Target, a chitin-binding type-2 domain-containing protein from Tenebrionidae (possibly one domain of it): MRPVLVVVVILVTGTHSQDTCLVSGRFRSLDPTCRNYYLCVKSKGLFVSRKYICPEPSIFNPSSGRCSVDAHCIDNICRYLPPSITKIVDPNGHDCKTYIECVGPEGQRYPTVRTCEVGYFNKDLLPEPGCCLTKNC

Starting nanobody: QVKLQESGGGLVQPGGSLRLSCASSVPLSSISIMGWYRQAPGKQRELVAGIFTNGITDYADSVKGRFTISRDDAKNTVFLQMNSLTTEDTAVYYCNALDIRSGYLALYWGQGTQVTVSS

Predicted complex (target, then binder):
């Protein structure tokens, strides 16, 4: 995990593909079909990415890191949220531990799956949805 | 299947008012976010106003103070009150609904209603 790379990708939001690697794992690509994903591996001290595509009819489930026929495609969801709403239920999540955060500049926000570090996602929490001790997703 | 039915569009003079309605085939409490979008000729569809299940509302800067989104849960209907209309408000207005829950994701659109502001 490279903090400099994380800062550059986040700060430059939406200028490049989400295929830039910050940690090991499988991650969704920005892609209307929801089938493209990339694998991040650490090789010789550097992260490299390799592109993959889920076989039809499956799509990539960003919450499980696997291709699935039961997953929900979230690619365009942030387009349909008012700008003041940045966190919503993860339709691919379990036990309210994950949620979707819309990140990036206004009008070009993209969905990112997040995990509640403490507690569970609550869609009705005021003043805005977020993680607390009460599950509600 | 959620069905959205818009009404209330039409021709109005500058400075006038219109109220748009969007009737939902399901209770509004089962829908995460409802909103109004508009598309003028040659322009991209843009958000006008949105209302979340917890009552939070949001507006585009161009309509703040002139437009009010509201909901009537008993009628399963969302409204857009549009005051102080100008020719820049001429567009097709679309209602939408996002139903997002654990294990479920669906997005619905109405067919649109024309609003024309002209003398």
């Amino acid at each position: 995990m490279r903090p400099v790379l994380v800062v550059v990708v986040i700060l430059v939001t939406g200028t490049h593909s989400q295929d830039t690697c910050l940690v090991s794992g499988r991650f969704r690509s920005l892609d209307p079909t929801c089938r493209n994903y990339y694998l991040c591996v650490k090789s010789k001290g550097l992260f490299v990415s390799r592109k993959y595509i889920c076989p039809e009819p499956s799509i990539f489930n960003p919450s499980s890191g696997r291709c699935s026929v039961d997953a929900h495609c979230i690619d365009n969801i942030c387009r349909y949220l008012p700008p003041s709403i940045t966190k919503i239920v993860d339709p691919n999540g379990h036990d309210c531990k994950t949620y979707i955060e819309c990140v990036g500049p206004e009008g070009q926000r993209y969905p990112t799956v997040r995990t509640c570090e403490v507690g569970y996602f609550n869609k009705d929490l005021l003043p805005e949805p977020g993680c607390c001790l009460t599950k509600n997703c | 299947q959620v069905k959205l039915q818009e009404s209330g569009g039409g021709l109005v003079q500058p400075g006038g008012s219109l109220r748009l309605s969007c009737a939902s085939s399901v209770p509004l409490s089962s829908i995460s976010i409802m909103g109004w979008y508009r598309q003028a000729p040659g322009k991209q569809r843009e958000l006008v106003a949105g209302i979340f299940t917890n009552g939070i509302t949001d507006y585009a800067d161009s309509v703040k103070g002139r437009f009010t989104i509201s909901r009537d849960d008993a009628k399963n209907t969302v409204f857009l009150q549009m005051n102080s209309l100008t020719t820049e408000d001429t567009a097709v207005y679309y209602c939408n609904a996002l139903d997002i829950r654990s294990g479920y994701l669906a997005l619905y659109w109405g067919q649109g209603t024309q609003v024309t502001v002209s003398s």

The site is a short target helix carrying Ile77, Arg79 and Tyr80, plus nearby loops. Numbering is sequential along each chain, not by an antibody scheme. The nanobody's CDR3 lies across target His72, Ile74, Ile77, Val89 and Pro91 and reaches Cys137. Binder Tyr37, Leu107 and Trp109 gather around target Tyr80, while CDR2 meets target Pro82, Ser84, Leu126 and Pro129.

All structures and effects here come from computation and interface scoring, not from experiment. Each variant is compared with its parent, the best design so far.

Valine in place of Ser102, in CDR3, raises predicted affinity. The serine hydrogen-bonds to the backbone of target Gly93 and pairs backbone to backbone with target Cys137, whereas valine keeps only the packing against Cys137. Lost bonds do not explain a gain, though a nonpolar side chain may suit that cysteine better. This variant becomes the parent.

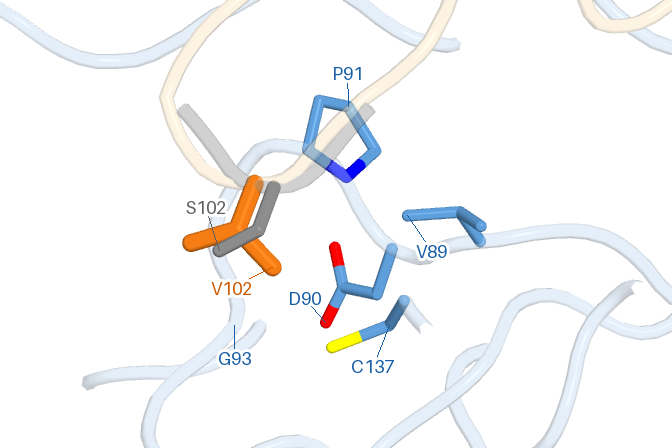
Valine (orange) in place of Ser102 (gray), with target Val89, Asp90, Pro91, Gly93 and Cys137 in blue. Dashes in these pictures mark polar contacts in a single prediction; the description keeps to bonds found in a majority of the models.

Proline in place of Gly103, next along CDR3, gives a large predicted loss. The glycine backbone hydrogen-bonds to target His72 and to the backbone of target Pro91. The variant cannot be placed reliably on the target, plausibly because proline lacks an amide hydrogen and restricts how the loop can turn.

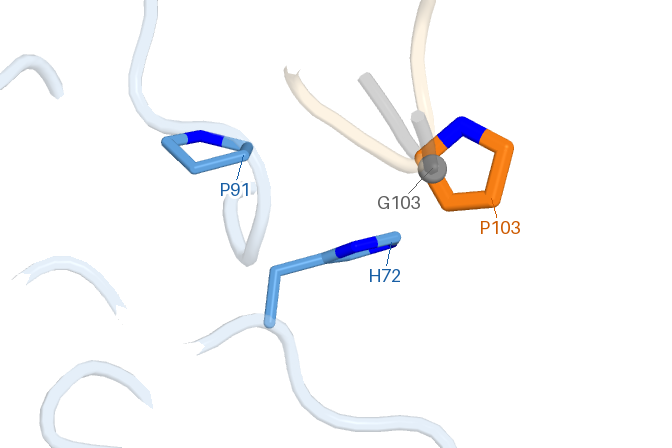
Proline in place of Gly103, with target His72 and Pro91.

Isoleucine in place of Leu107 is predicted to be neutral. Both isomers rest against target Tyr80 from the end of CDR3, so the ring seems indifferent to where the side chain branches. Leucine stays.

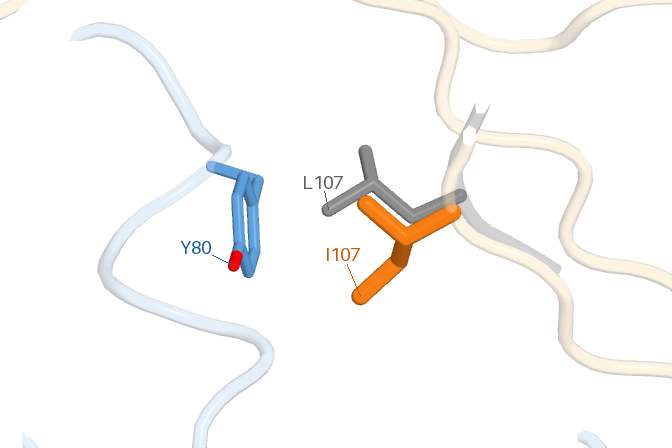
Isoleucine in place of Leu107, with target Tyr80.

With arginine in place of Tyr104, predicted affinity is essentially unchanged. Either CDR3 residue only grazes target His72 and Pro91. Binder Ile100 picks up target Ile88 and binder Leu105 picks up target Ile74, but without net benefit, and the replacement is not kept.

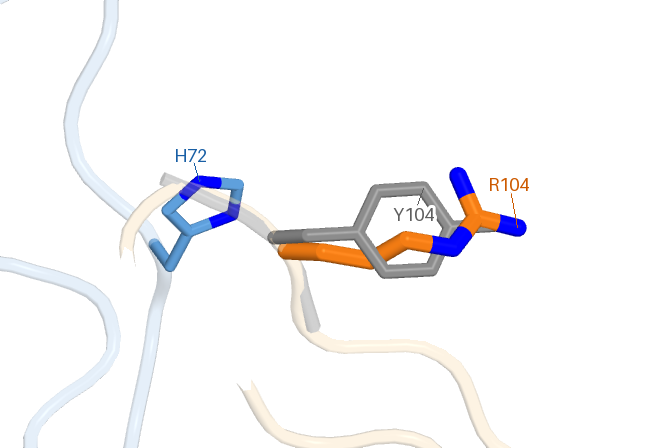
Arginine in place of Tyr104, with target His72.

Phenylalanine in place of Tyr104 scores level with the parent. The ring remains at the fringe of target His72 and Pro91, suggesting that the tyrosine hydroxyl contributes little. Tyrosine is retained.

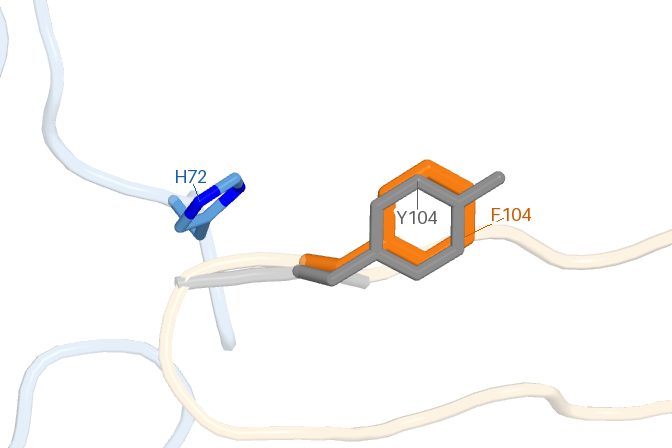
Phenylalanine in place of Tyr104, with target His72.

The variant with proline in place of Arg101 is predicted to bind far more weakly. The arginine only brushes target Val89, Pro91 and Cys137, yet with proline no convincing complex emerges. The likely problem is the CDR3 backbone: a constraint here could displace the neighbouring binder residues Ile100 and Val102, which do sit on the target.

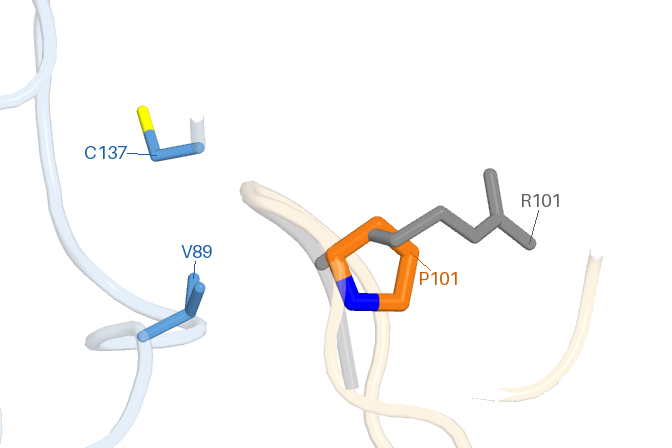
Proline in place of Arg101, with target Val89 and Cys137.

In CDR2, valine in place of Ile56 leaves predicted affinity about where it was. Isoleucine lies against target Ile85, while the shorter valine hardly reaches target Ile85, Leu126 or Pro127. That packing appears dispensable, but the parent stands.

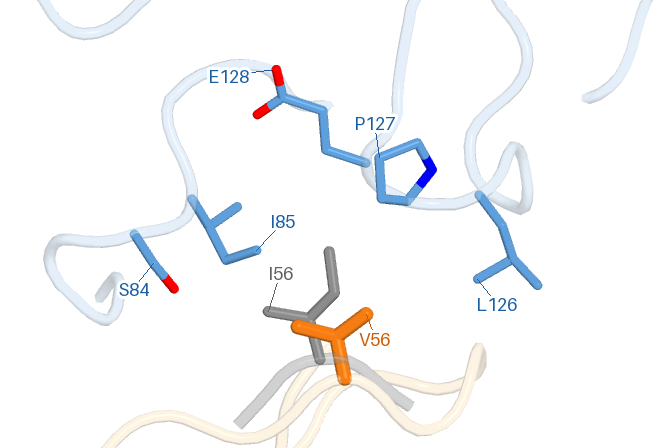
Valine in place of Ile56, with target Ile85, Leu126 and Pro127.

Serine in place of Ile33, in CDR1, brings a large predicted gain. Isoleucine presses on target Leu81, whereas serine makes only glancing contact with target Tyr80, Leu81 and Pro82. Other residues now engage: binder Phe52 and Leu98 both gain target Leu81, and binder Leu47 gains target Pro83. A reasonable inference is that the bulky isoleucine holds the surfaces apart, and shrinking it lets its neighbours settle in. This variant, carrying Ser33 and Val102, becomes the parent.

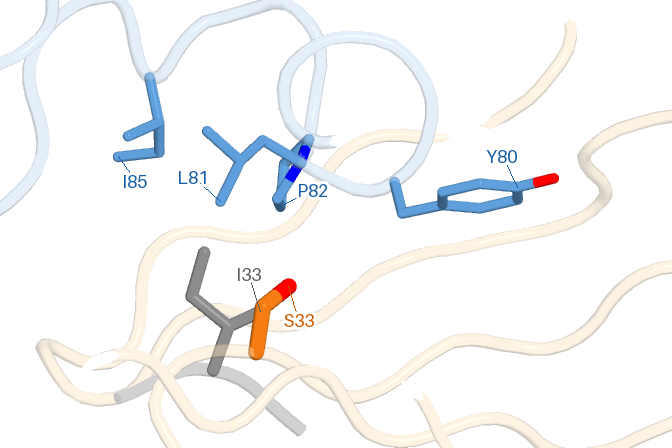
Serine in place of Ile33, with target Tyr80, Leu81, Pro82 and Ile85.

Asparagine in place of Gly103 is inferior by the score. The backbone hydrogen bonds to target His72 and Pro91 both survive, so the contacts do not account for the loss. The turn may call for backbone angles, or a close fit, that glycine manages most easily.

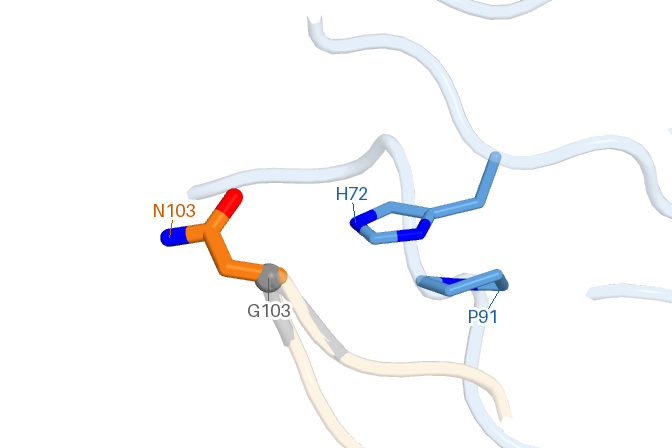
Asparagine in place of Gly103, with target His72 and Pro91.

Isoleucine in place of Val102 yields neither a predicted gain nor a loss. It holds on to target Cys137 and extends to target Gly93. There seems to be room for the extra carbon but little reward, so valine stays.

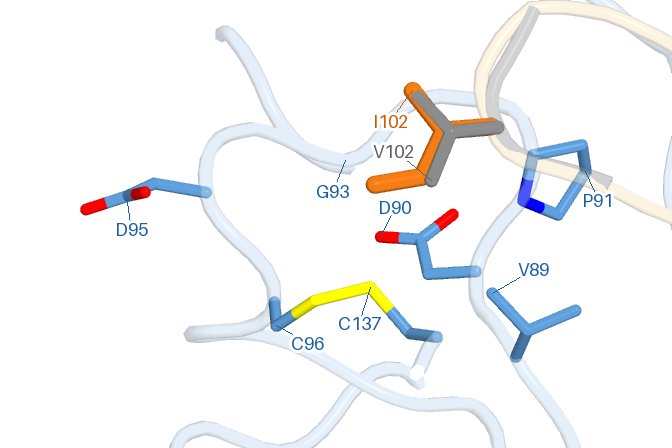
Isoleucine in place of Val102, with target Pro91, Gly93 and Cys137 among the residues shown.

With glutamine in place of Tyr104, predicted affinity falls. Contact with target His72 and Pro91 stays marginal, but over in CDR2, binder Phe52 loses target Pro129. This may reflect a small shift in how the nanobody sits. Loss of the aromatic ring cannot be the whole reason, since arginine is tolerated in the earlier parent.

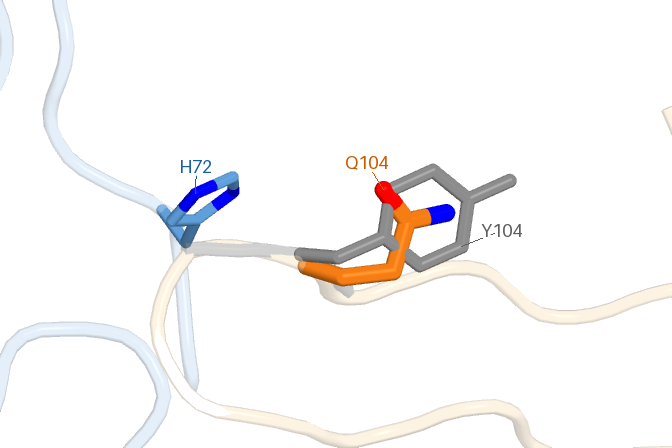
Glutamine in place of Tyr104, with target His72.

Valine in place of Gly103 is predicted to be strongly deleterious. Where glycine bonds to target His72 and Pro91, valine gives no trustworthy bound arrangement to inspect. Taken with proline and asparagine, this suggests a turn that needs glycine's freedom: asparagine can partly mimic its unusual backbone angles, while proline and beta-branched valine do so poorly.

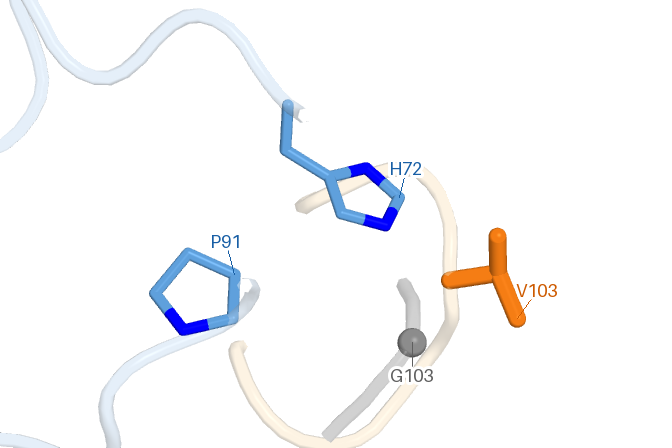
Valine in place of Gly103, with target His72 and Pro91.

Lysine in place of Gly50, in CDR2, comes out about even by the score. Glycine scarcely meets target Pro82, whereas lysine lies along target Tyr80, Leu81 and Pro82 and hydrogen-bonds to the backbones of target Arg79 and Leu81. Binder Ile56 and Leu98 also gain target Pro82 and Ile77, respectively. However, binder Asp58 loses its hydrogen bonds to target Ser84, and binder Leu47 leaves target Pro83. The changes apparently cancel, and glycine is kept.

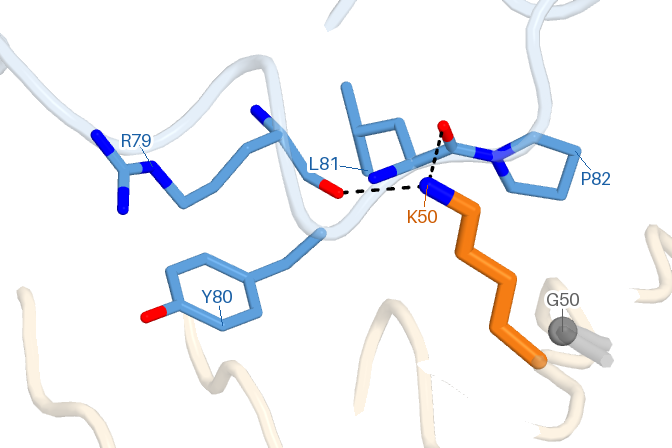
Lysine in place of Gly50, with target Arg79, Tyr80, Leu81 and Pro82.

Glutamine in place of Leu107 produces a predicted loss. It still lies against target Tyr80, but binder Phe52 loses target Pro129 and binder Ile100 loses target Ile88. Since isoleucine is tolerated here, a nonpolar partner for the ring probably helps seat the wider interface in a way that a polar amide does not.

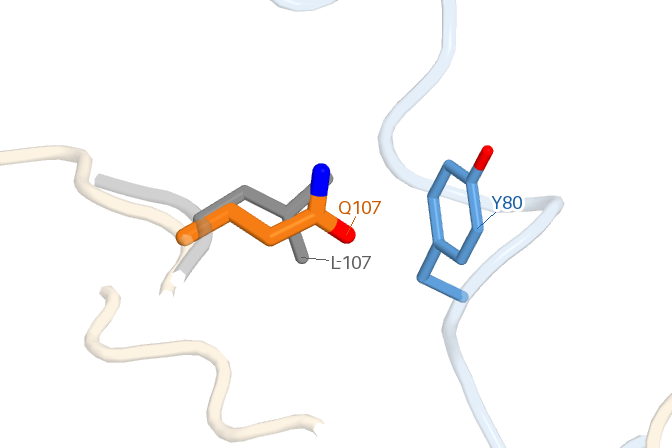
Glutamine in place of Leu107, with target Tyr80.

With lysine in place of Asp58, in CDR2, the nanobody is predicted to bind more weakly. Aspartate hydrogen-bonds to both the backbone and the side chain of target Ser84. Lysine keeps the packing against target Pro82 and Pro83 but loses Ser84, probably because its long side chain cannot accept hydrogen bonds as a carboxylate does. Binder Leu47 also loses target Pro83, and a new contact between binder Leu98 and target Ile77 does not make up the difference.

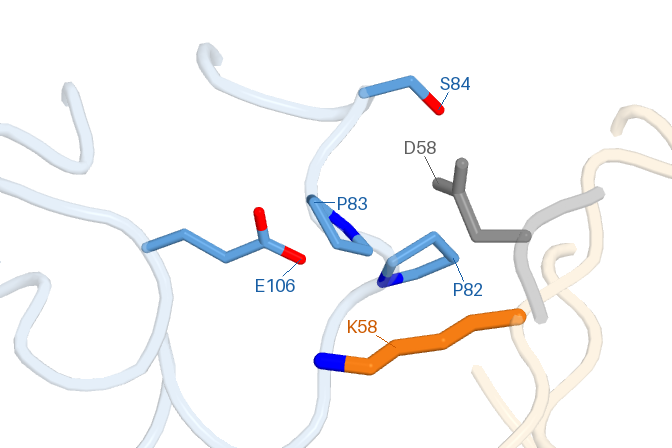
Lysine in place of Asp58, with target Pro82, Pro83, Ser84 and Glu106.

The best design overall has serine in place of Ile33 and valine in place of Ser102. Its interface is modelled with confidence, and it is predicted to bind far more tightly than the starting nanobody.

Final sequence: QVKLQESGGGLVQPGGSLRLSCASSVPLSSISSMGWYRQAPGKQRELVAGIFTNGITDYADSVKGRFTISRDDAKNTVFLQMNSLTTEDTAVYYCNALDIRVGYLALYWGQGTQVTVSS

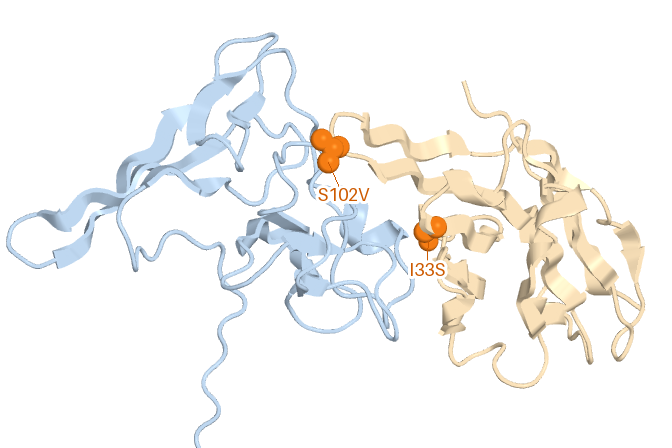
The whole final complex, with the target in pale blue, the binder in pale orange, and the Ser33 and Val102 side chains as orange spheres.

For this target, the predictions favor a largely hydrophobic face supported by well-placed hydrogen bonds. Target Tyr80 takes aromatic and aliphatic partners at binder Tyr37, Leu98, Leu107 and Trp109, with leucine or isoleucine preferred to glutamine at 107. Aliphatic binder residues Ile100 and Leu105 cover the patch around target Ile77 and Pro91, and the ring of binder Phe52 bridges target Leu81, Pro82, Ile85, Ile88 and Pro129.

Elsewhere on the binder, the predictions favor a small residue such as serine at 33, valine or isoleucine at 102, aspartate at 58 to engage target Ser84, and glycine at 103. Position 104 accepts tyrosine, phenylalanine or arginine, but fares worse with glutamine. They argue against lysine at 58 and, most strongly, against restricting the CDR3 backbone with proline at 101 or with proline or valine at 103.